# Tuning a nanobody against a cyanobacterial peptidase domain

The target is a peptidase M15A C-terminal domain-containing protein from Cyanophyceae, possibly a single domain of it. The binding site covers an acidic helix face and its surroundings, and the binder is a 113-residue nanobody.

Target sequence: MRINLNSAIIPDGNFYWHEATRNGERMPESLDVERNIIKIAQALEEVREFLGNKPMRIHSWYRPPRINRAVGGASHSRHILGDAVDFSIPGENPLAIYDKLDEWWGNRGGLGKSSTFTHIDLRGTRSRWTY

Starting nanobody: DVQLQASGGGSVQAGGSLRLSCVASQNVDSFRSIGWYRQVPGSQRERVALIVRGKILYAGSVEGRFTISRDNAKNSIYLQMNNLKPEDSAVYYCRALGSRVYWGQGTQVTVSS

In silico complex, binder last:
């Protein structure tokens, strides 16, 4: 698929290809990564609705393996696969966001908490941690 | 292609009730979320009531007065609006999230003092 950075990942959605790719610096290296970005974007639309339809700031999304190593990411980070996002909501505490999501996200994947962002992913099993 | 058809708007005095209906072209449980938004001129659409993976969410301004419900046999959701106030006046839209965002056409609700 040809990616337009200014297009919403989900048609008429709230998350854009430039957010997933850091303005094209981190283009998907495979169709599997591209599909994973689409999958988490669909789930992020649900998350946004669940959290009150407030703008979500994307801190990190797709990290190619080289970039993941350069920023000190875990060797098996879901960000390498493209189905993980670190986000915040201006004016909201990311630890409180984590608490709101914990039960509802359930076994769909991981949640990580910090004072600056909330991590969410689609690893398919429940995982919870503090940064 | 998903179609959403909203109806049931109208004019009512403050304190009155209205019931909105939205008929979808597919089973309402097949969506990631489905519900109601509203818009007054010059503002963005705001969430009113939403079903997200079985969780029902209301805007604070309507909680206790509005009730969202569904009828899967009719591919429909409803918004029962009680104790209506002039500030509830808006165009009401049915919205669903599936493979993409789908919007129905609006239905006008007007609440007079």
């Amino acid at each position: 698929m040809r990616i337009n950075l200014n297009s919403a990942i989900i048609p008429d959605g709230n998350f854009y290809w430039h957010e997933a790719t850091r303005n094209g610096e981190r283009m998907p290296e495979s169709l599997d990564v591209e599909r994973n970005i689409i999958k988490i974007a669909q789930a992020l639309e649900e998350v946004r609705e669940f959290l009150g339809n407030k703008p979500m700031r994307i801190h990190s999304w797709y990290r190619p393996p080289r970039i993941n190593r350069a920023v000190g990411g875990a060797s098996h980070s879901r960000h390498i696969l493209g189905d993980a996002v670190d986000f915040s909501i201006p004016g909201e505490n990311p630890l409180a966001i984590y608490d709101k999501l914990d039960e509802w996200w359930g076994n769909r994947g991981g949640l990580g908490k910090s004072s600056t962002f909330t991590h969410i992913d689609l690893r398919g099993t429940r995982s919870r941690w503090t940064y | 292609d998903v179609q959403l058809q909203a109806s049931g708007g109208g004019s009512v005095q403050a304190g009155g009730s209205l019931r909105l209906s939205c008929v979808a072209s597919q089973n309402v449980d097949s969506f990631r979320s489905i519900g109601w938004y509203r818009q007054v001129p010059g503002s963005q659409r705001e969430r009113v009531a939403l079903i997200v993976r079985g969780k029902i969410l209301y805007a604070g301004s309507v909680e206790g007065r509005f009730t969202i419900s569904r009828d899967n046999a009719k591919n429909s959701i409803y918004l029962q609006m009680n104790n209506l106030k002039p500030e509830d006046s808006a165009v009401y839209y049915c919205r669903a999230l599936g493979s993409r965002v789908y919007w129905g056409q609006g239905t006008q609700v007007t609440v007079s003092s």

The target's helix presents Q42, E45, E46, E49 and F50, with W104, R108 and the I10–N14 loop nearby. Numbering runs sequentially along each chain, without an antibody scheme. All structures and outcomes here are computed rather than measured, so real binding may differ.

## 1. V101I

Problem: Is the V101I mutant expected to keep, gain or lose binding?

Solution: It is predicted to gain binding, and becomes the running best. In the binder's CDR3, valine rests against target D12, whereas isoleucine brushes target I10, P11, D12, G13 and E45. The extra carbon may help by spreading light contact over more surface.

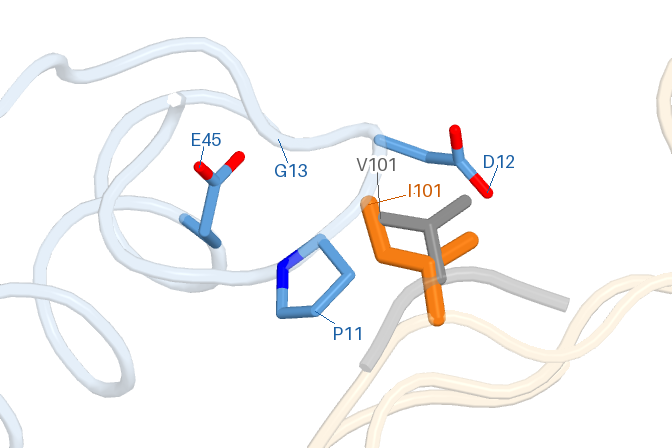
V101I beside target P11, D12, G13 and E45, with the old side chain gray, the new one orange and target residues blue. The close-ups each come from a single predicted structure, whose polar contacts are dashed; a bond that most other predictions lack is treated as absent in the text.

## 2. R32F

Problem: Is R32F a better binder than the running best?

Solution: No, it is predicted to be far poorer. In CDR1, R32 lies against target Q42 and forms a salt bridge with E46. Phenylalanine cannot supply that charge, a plausible cause, though the mutant has no reliable modelled placement to inspect.

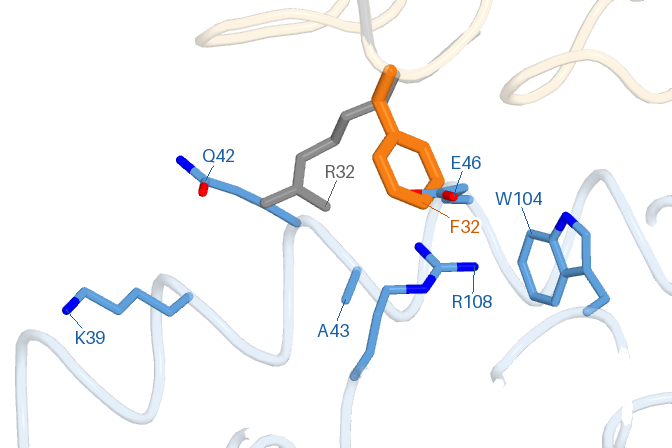
R32F laid onto the earlier design's pose, near target Q42, E46, W104 and R108.

## 3. R32Y

Problem: Is R32Y worth synthesizing for tighter binding?

Solution: No, it is expected to bind far worse. Tyrosine offers a hydroxyl, but no charge to pair with target E46. Its placement is again uncertain, so blaming the missing salt bridge remains an inference.

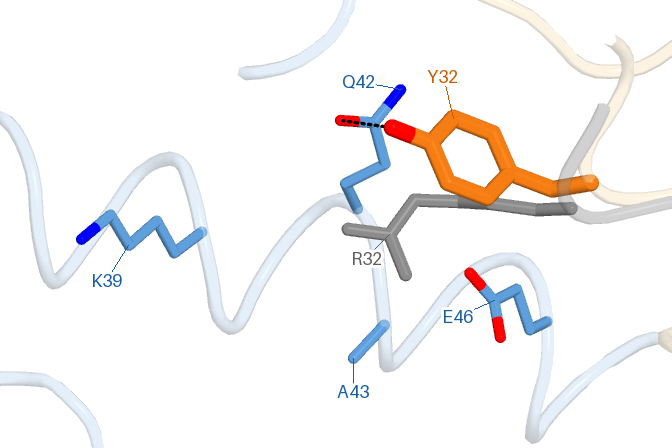
R32Y with target K39, Q42, A43 and E46.

## 4. R32Y and R95Y

Problem: Do R32Y and R95Y together reduce binding?

Solution: Yes, predicted binding falls sharply. The nanobody docks differently, with Y32 against target Q42 and CDR3's Y95 against target P11. The arginines' salt bridges to target E46 and E49 are gone. Since R32Y alone is already so costly, the share due to R95Y is unclear.

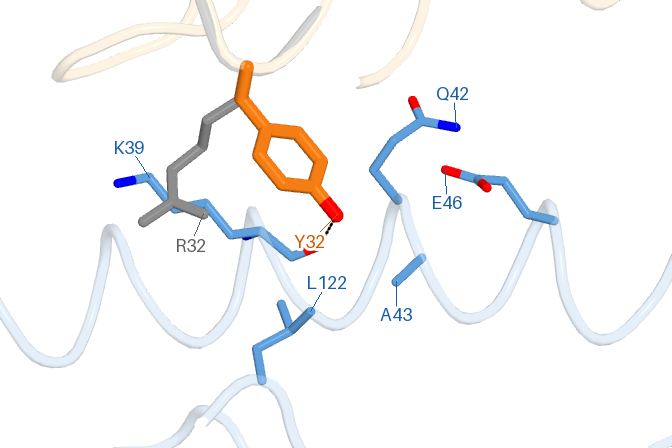
R32Y with the old binder laid onto the new pose, near target Q42, E46 and L122.

## 5. R32H

Problem: Does R32H lose or gain affinity relative to the running best?

Solution: It loses a great deal of predicted affinity. Histidine still touches target Q42 and E46 and hydrogen bonds to both, but the salt bridge disappears, as does binder S99's backbone hydrogen bond to Q42. A mostly neutral ring seems a poor substitute for arginine's reach and charge.

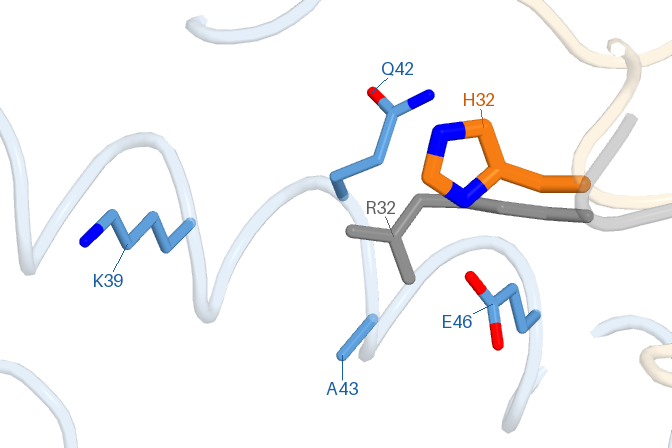
R32H with target K39, Q42, A43 and E46.

## 6. S99L

Problem: Should we expect S99L to keep, gain or lose binding?

Solution: It is predicted to keep it, and serine stays. This CDR3 residue hydrogen bonds to target Q42 through its backbone both before and after, which probably explains why the side chain matters little.

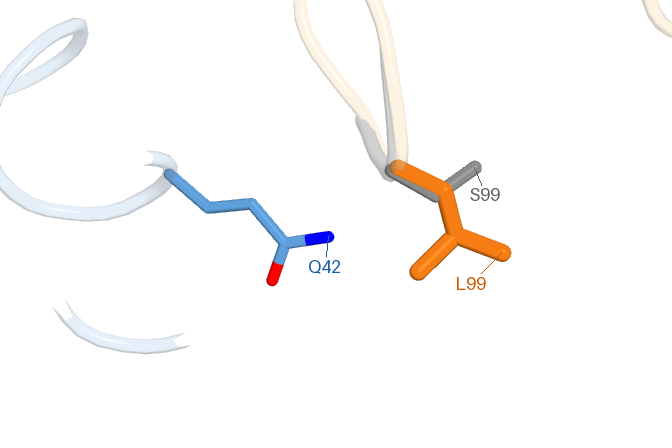
S99L beside target Q42.

## 7. V52Y

Problem: Does V52Y make a better binder than the running best?

Solution: No, it is modelled as a much poorer one. In CDR2, valine nestles against target E46 and W104, while tyrosine engages only W104, adding a hydrogen bond. Binder Y37 gains a hydrogen bond to target E49, but binder R53 and K55 lose their packing against target E46 and F50, respectively. The large ring may unseat the loop.

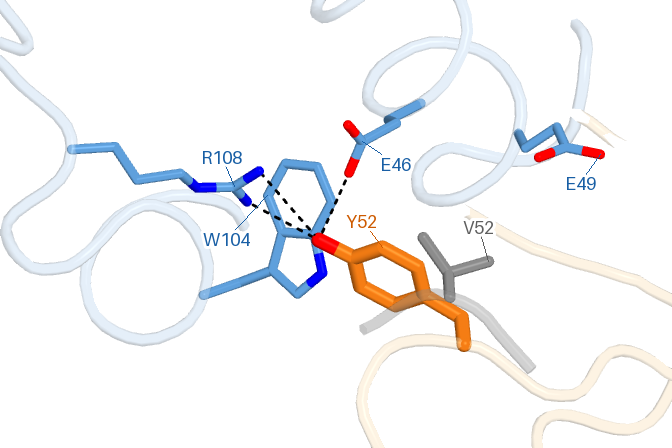
V52Y with target E46, E49, W104 and R108.

## 8. R53S

Problem: If tighter binding is the goal, is R53S worth making?

Solution: Yes, it is predicted to bind better, and joins V101I in the running best. This CDR2 arginine forms a salt bridge with target E46 but also presses against the positive target R108. Serine hydrogen bonds to E46 and touches target W104. Relief from charge repulsion plausibly outweighs the lost bridge.

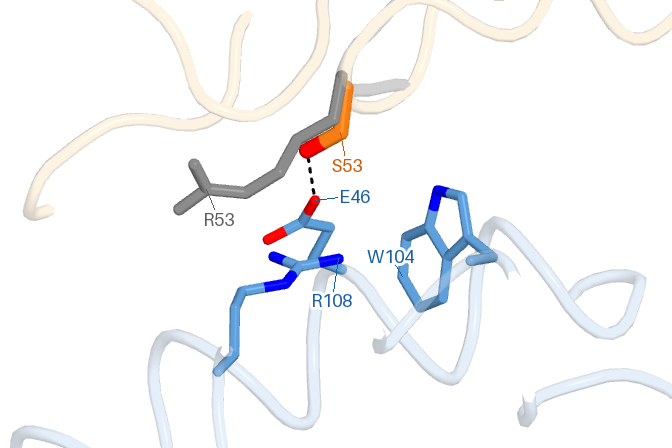
R53S with target E46, W104 and R108.

## 9. S99R

Problem: Does S99R reduce binding?

Solution: No, predicted binding holds, and the running best is unchanged. Arginine keeps the backbone hydrogen bond to target Q42 and finds no salt bridge. Positive charge without a partner seems to add little.

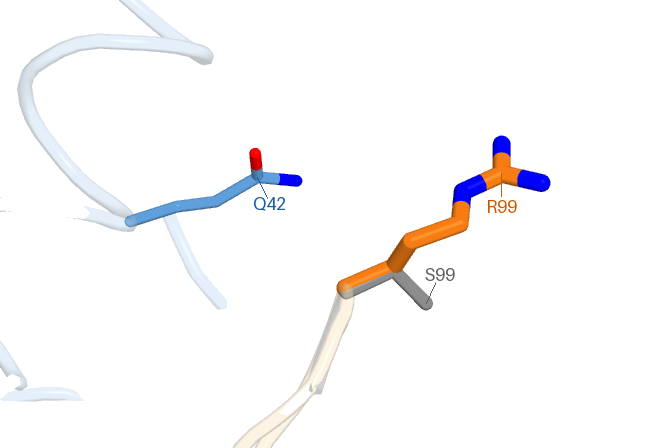
S99R beside target Q42.

## 10. S53E and L97D

Problem: Does the mutant with S53E and L97D lose or gain affinity?

Solution: Its computed affinity drops steeply. Beforehand, binder S53 hydrogen bonds to target E46, and CDR3's L97 lies across target E45 and E46. The mutant cannot be placed with confidence. Acids facing these glutamates probably repel, though neither mutation is tested alone.

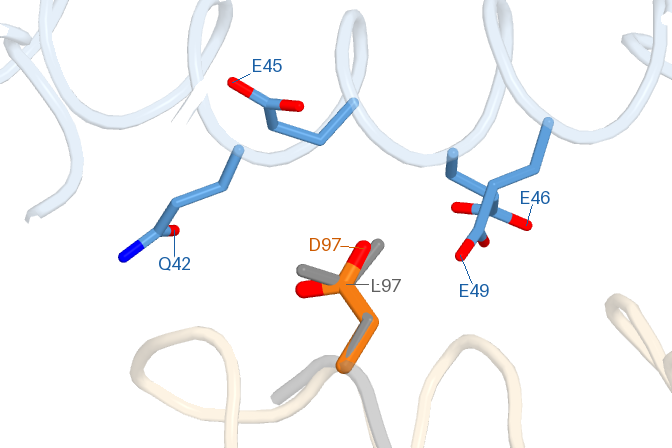
L97D laid onto the earlier design's pose, near target Q42, E45, E46 and E49.

## 11. R32G

Problem: Is R32G likely to keep, gain or lose binding?

Solution: It is predicted to lose binding. Glycine only grazes target E46, giving up the salt bridge and the packing against Q42 and A43, and binder S99 loses its bond to Q42. New contacts may cushion the loss: binder Y37 and S53 hydrogen bond to target E49 and R108, respectively, and binder K55 meets target W104.

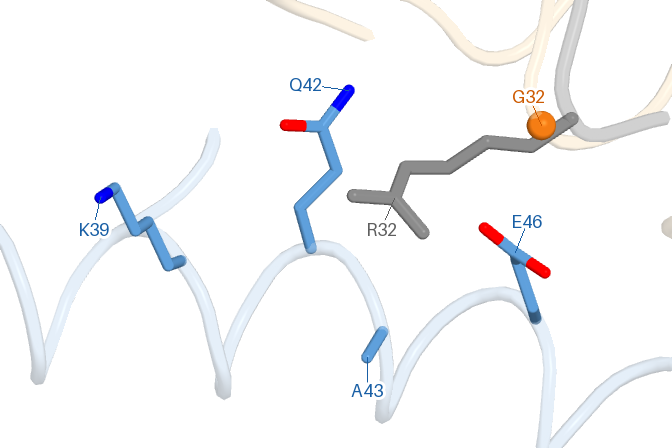
R32G with target K39, Q42, A43 and E46.

## 12. L97Y and R100S

Problem: Do L97Y and R100S together beat the running best?

Solution: No, the mutant is expected to be a far poorer binder. In the running best's CDR3, L97 covers target E45 and E46, and R100 leans on target P11. No dependable pose emerges afterwards, so contacts cannot explain the loss or assign it to either mutation.

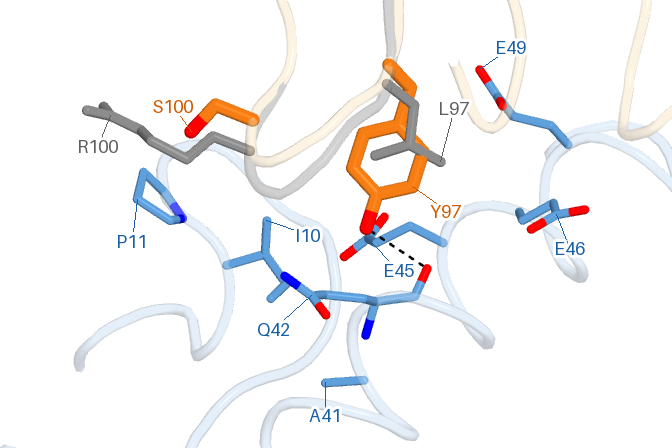
L97Y and R100S near target P11, Q42, E45, E46 and E49.

## 13. R32N and L97T

Problem: Is R32N with L97T worth synthesizing for tighter binding?

Solution: No, it is predicted to bind much worse. Binder N32 touches only target Q42, and binder T97 trades packing against target E45 and E46 for a hydrogen bond to E49. Contacts elsewhere shift as they do with R32G. The lost salt bridge, the lost leucine packing or both could be responsible.

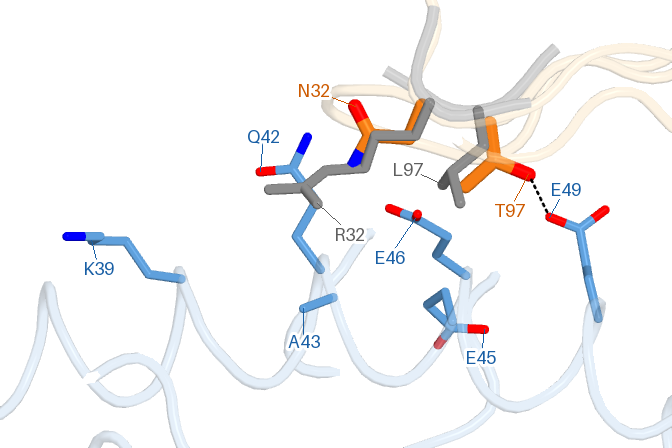
R32N and L97T near target Q42, E45, E46 and E49.

## 14. V28I and V52I

Problem: Do V28I and V52I reduce binding?

Solution: No, they increase predicted binding, and both enter the running best. Binder I52 keeps valine's contacts with target E46 and W104, including a backbone hydrogen bond to W104, and also reaches E49 and F50. Binder Y37 gains a hydrogen bond to E49. CDR1 position 28 makes no consistent target contact either way, so fuller packing at 52 is a plausible explanation, but no mutant separates the two mutations.

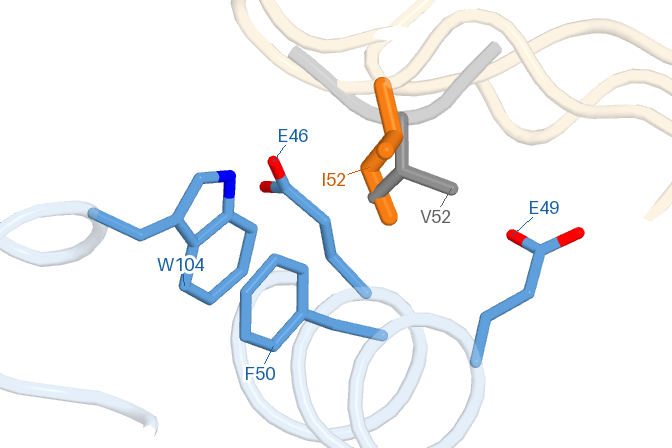
V52I with target E46, E49, F50 and W104.

## 15. L50P

Problem: Does L50P lose or gain affinity against the running best?

Solution: It loses predicted affinity. CDR2's leucine sits against target E49, which proline hardly reaches. Proline also lacks a backbone NH and may disturb the local strand.

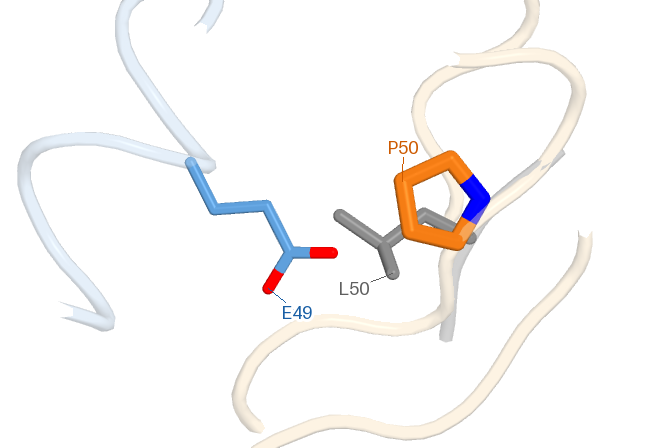
L50P beside target E49.

## 16. R95H

Problem: Is R95H expected to keep, gain or lose binding?

Solution: It is expected to keep it, and arginine stays. Histidine still rests against target E49, with a hydrogen bond replacing the salt bridge. A polar partner appears sufficient here.

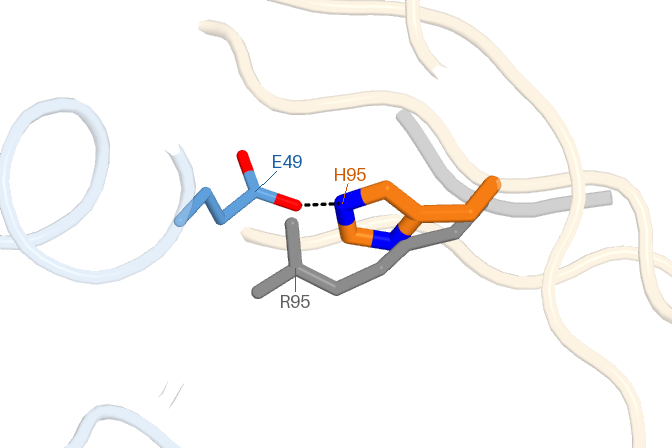
R95H beside target E49.

## What this target wants

The best design carries V28I, V52I, R53S and V101I. It is predicted to bind far better than the start, with a confidently modelled interface.

Final nanobody: DVQLQASGGGSVQAGGSLRLSCVASQNIDSFRSIGWYRQVPGSQRERVALIISGKILYAGSVEGRFTISRDNAKNSIYLQMNNLKPEDSAVYYCRALGSRIYWGQGTQVTVSS

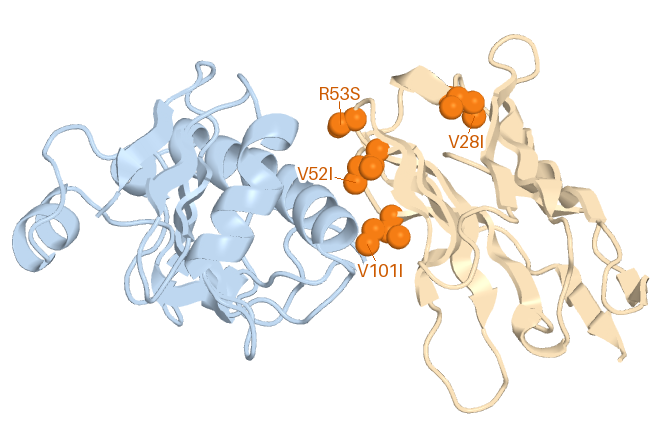
The final complex, with the target pale blue, the binder pale orange and side chains that differ from the start as orange spheres.

The predictions favor carefully placed charge. Binder position 32 wants arginine paired with target E46, and every mutant replacing it fares worse. Position 53, beside target R108, prefers a small, neutral serine to arginine. Target E49 gathers polar partners from binder S33, Y37, R47 and position 95, where arginine and histidine serve about equally.

Around these, the predictions favor aliphatic side chains on the binder: leucine at 50, isoleucine at 101 and isoleucine at 52, tested only alongside I28. Binder L97 and R100 are sensible to retain, although the evidence comes from double mutants. Position 99 binds through its backbone and tolerates both leucine and arginine.

The changes to avoid are rings or glycine at 32, tyrosine at 52, proline at 50 and, probably, acids facing the target's glutamates.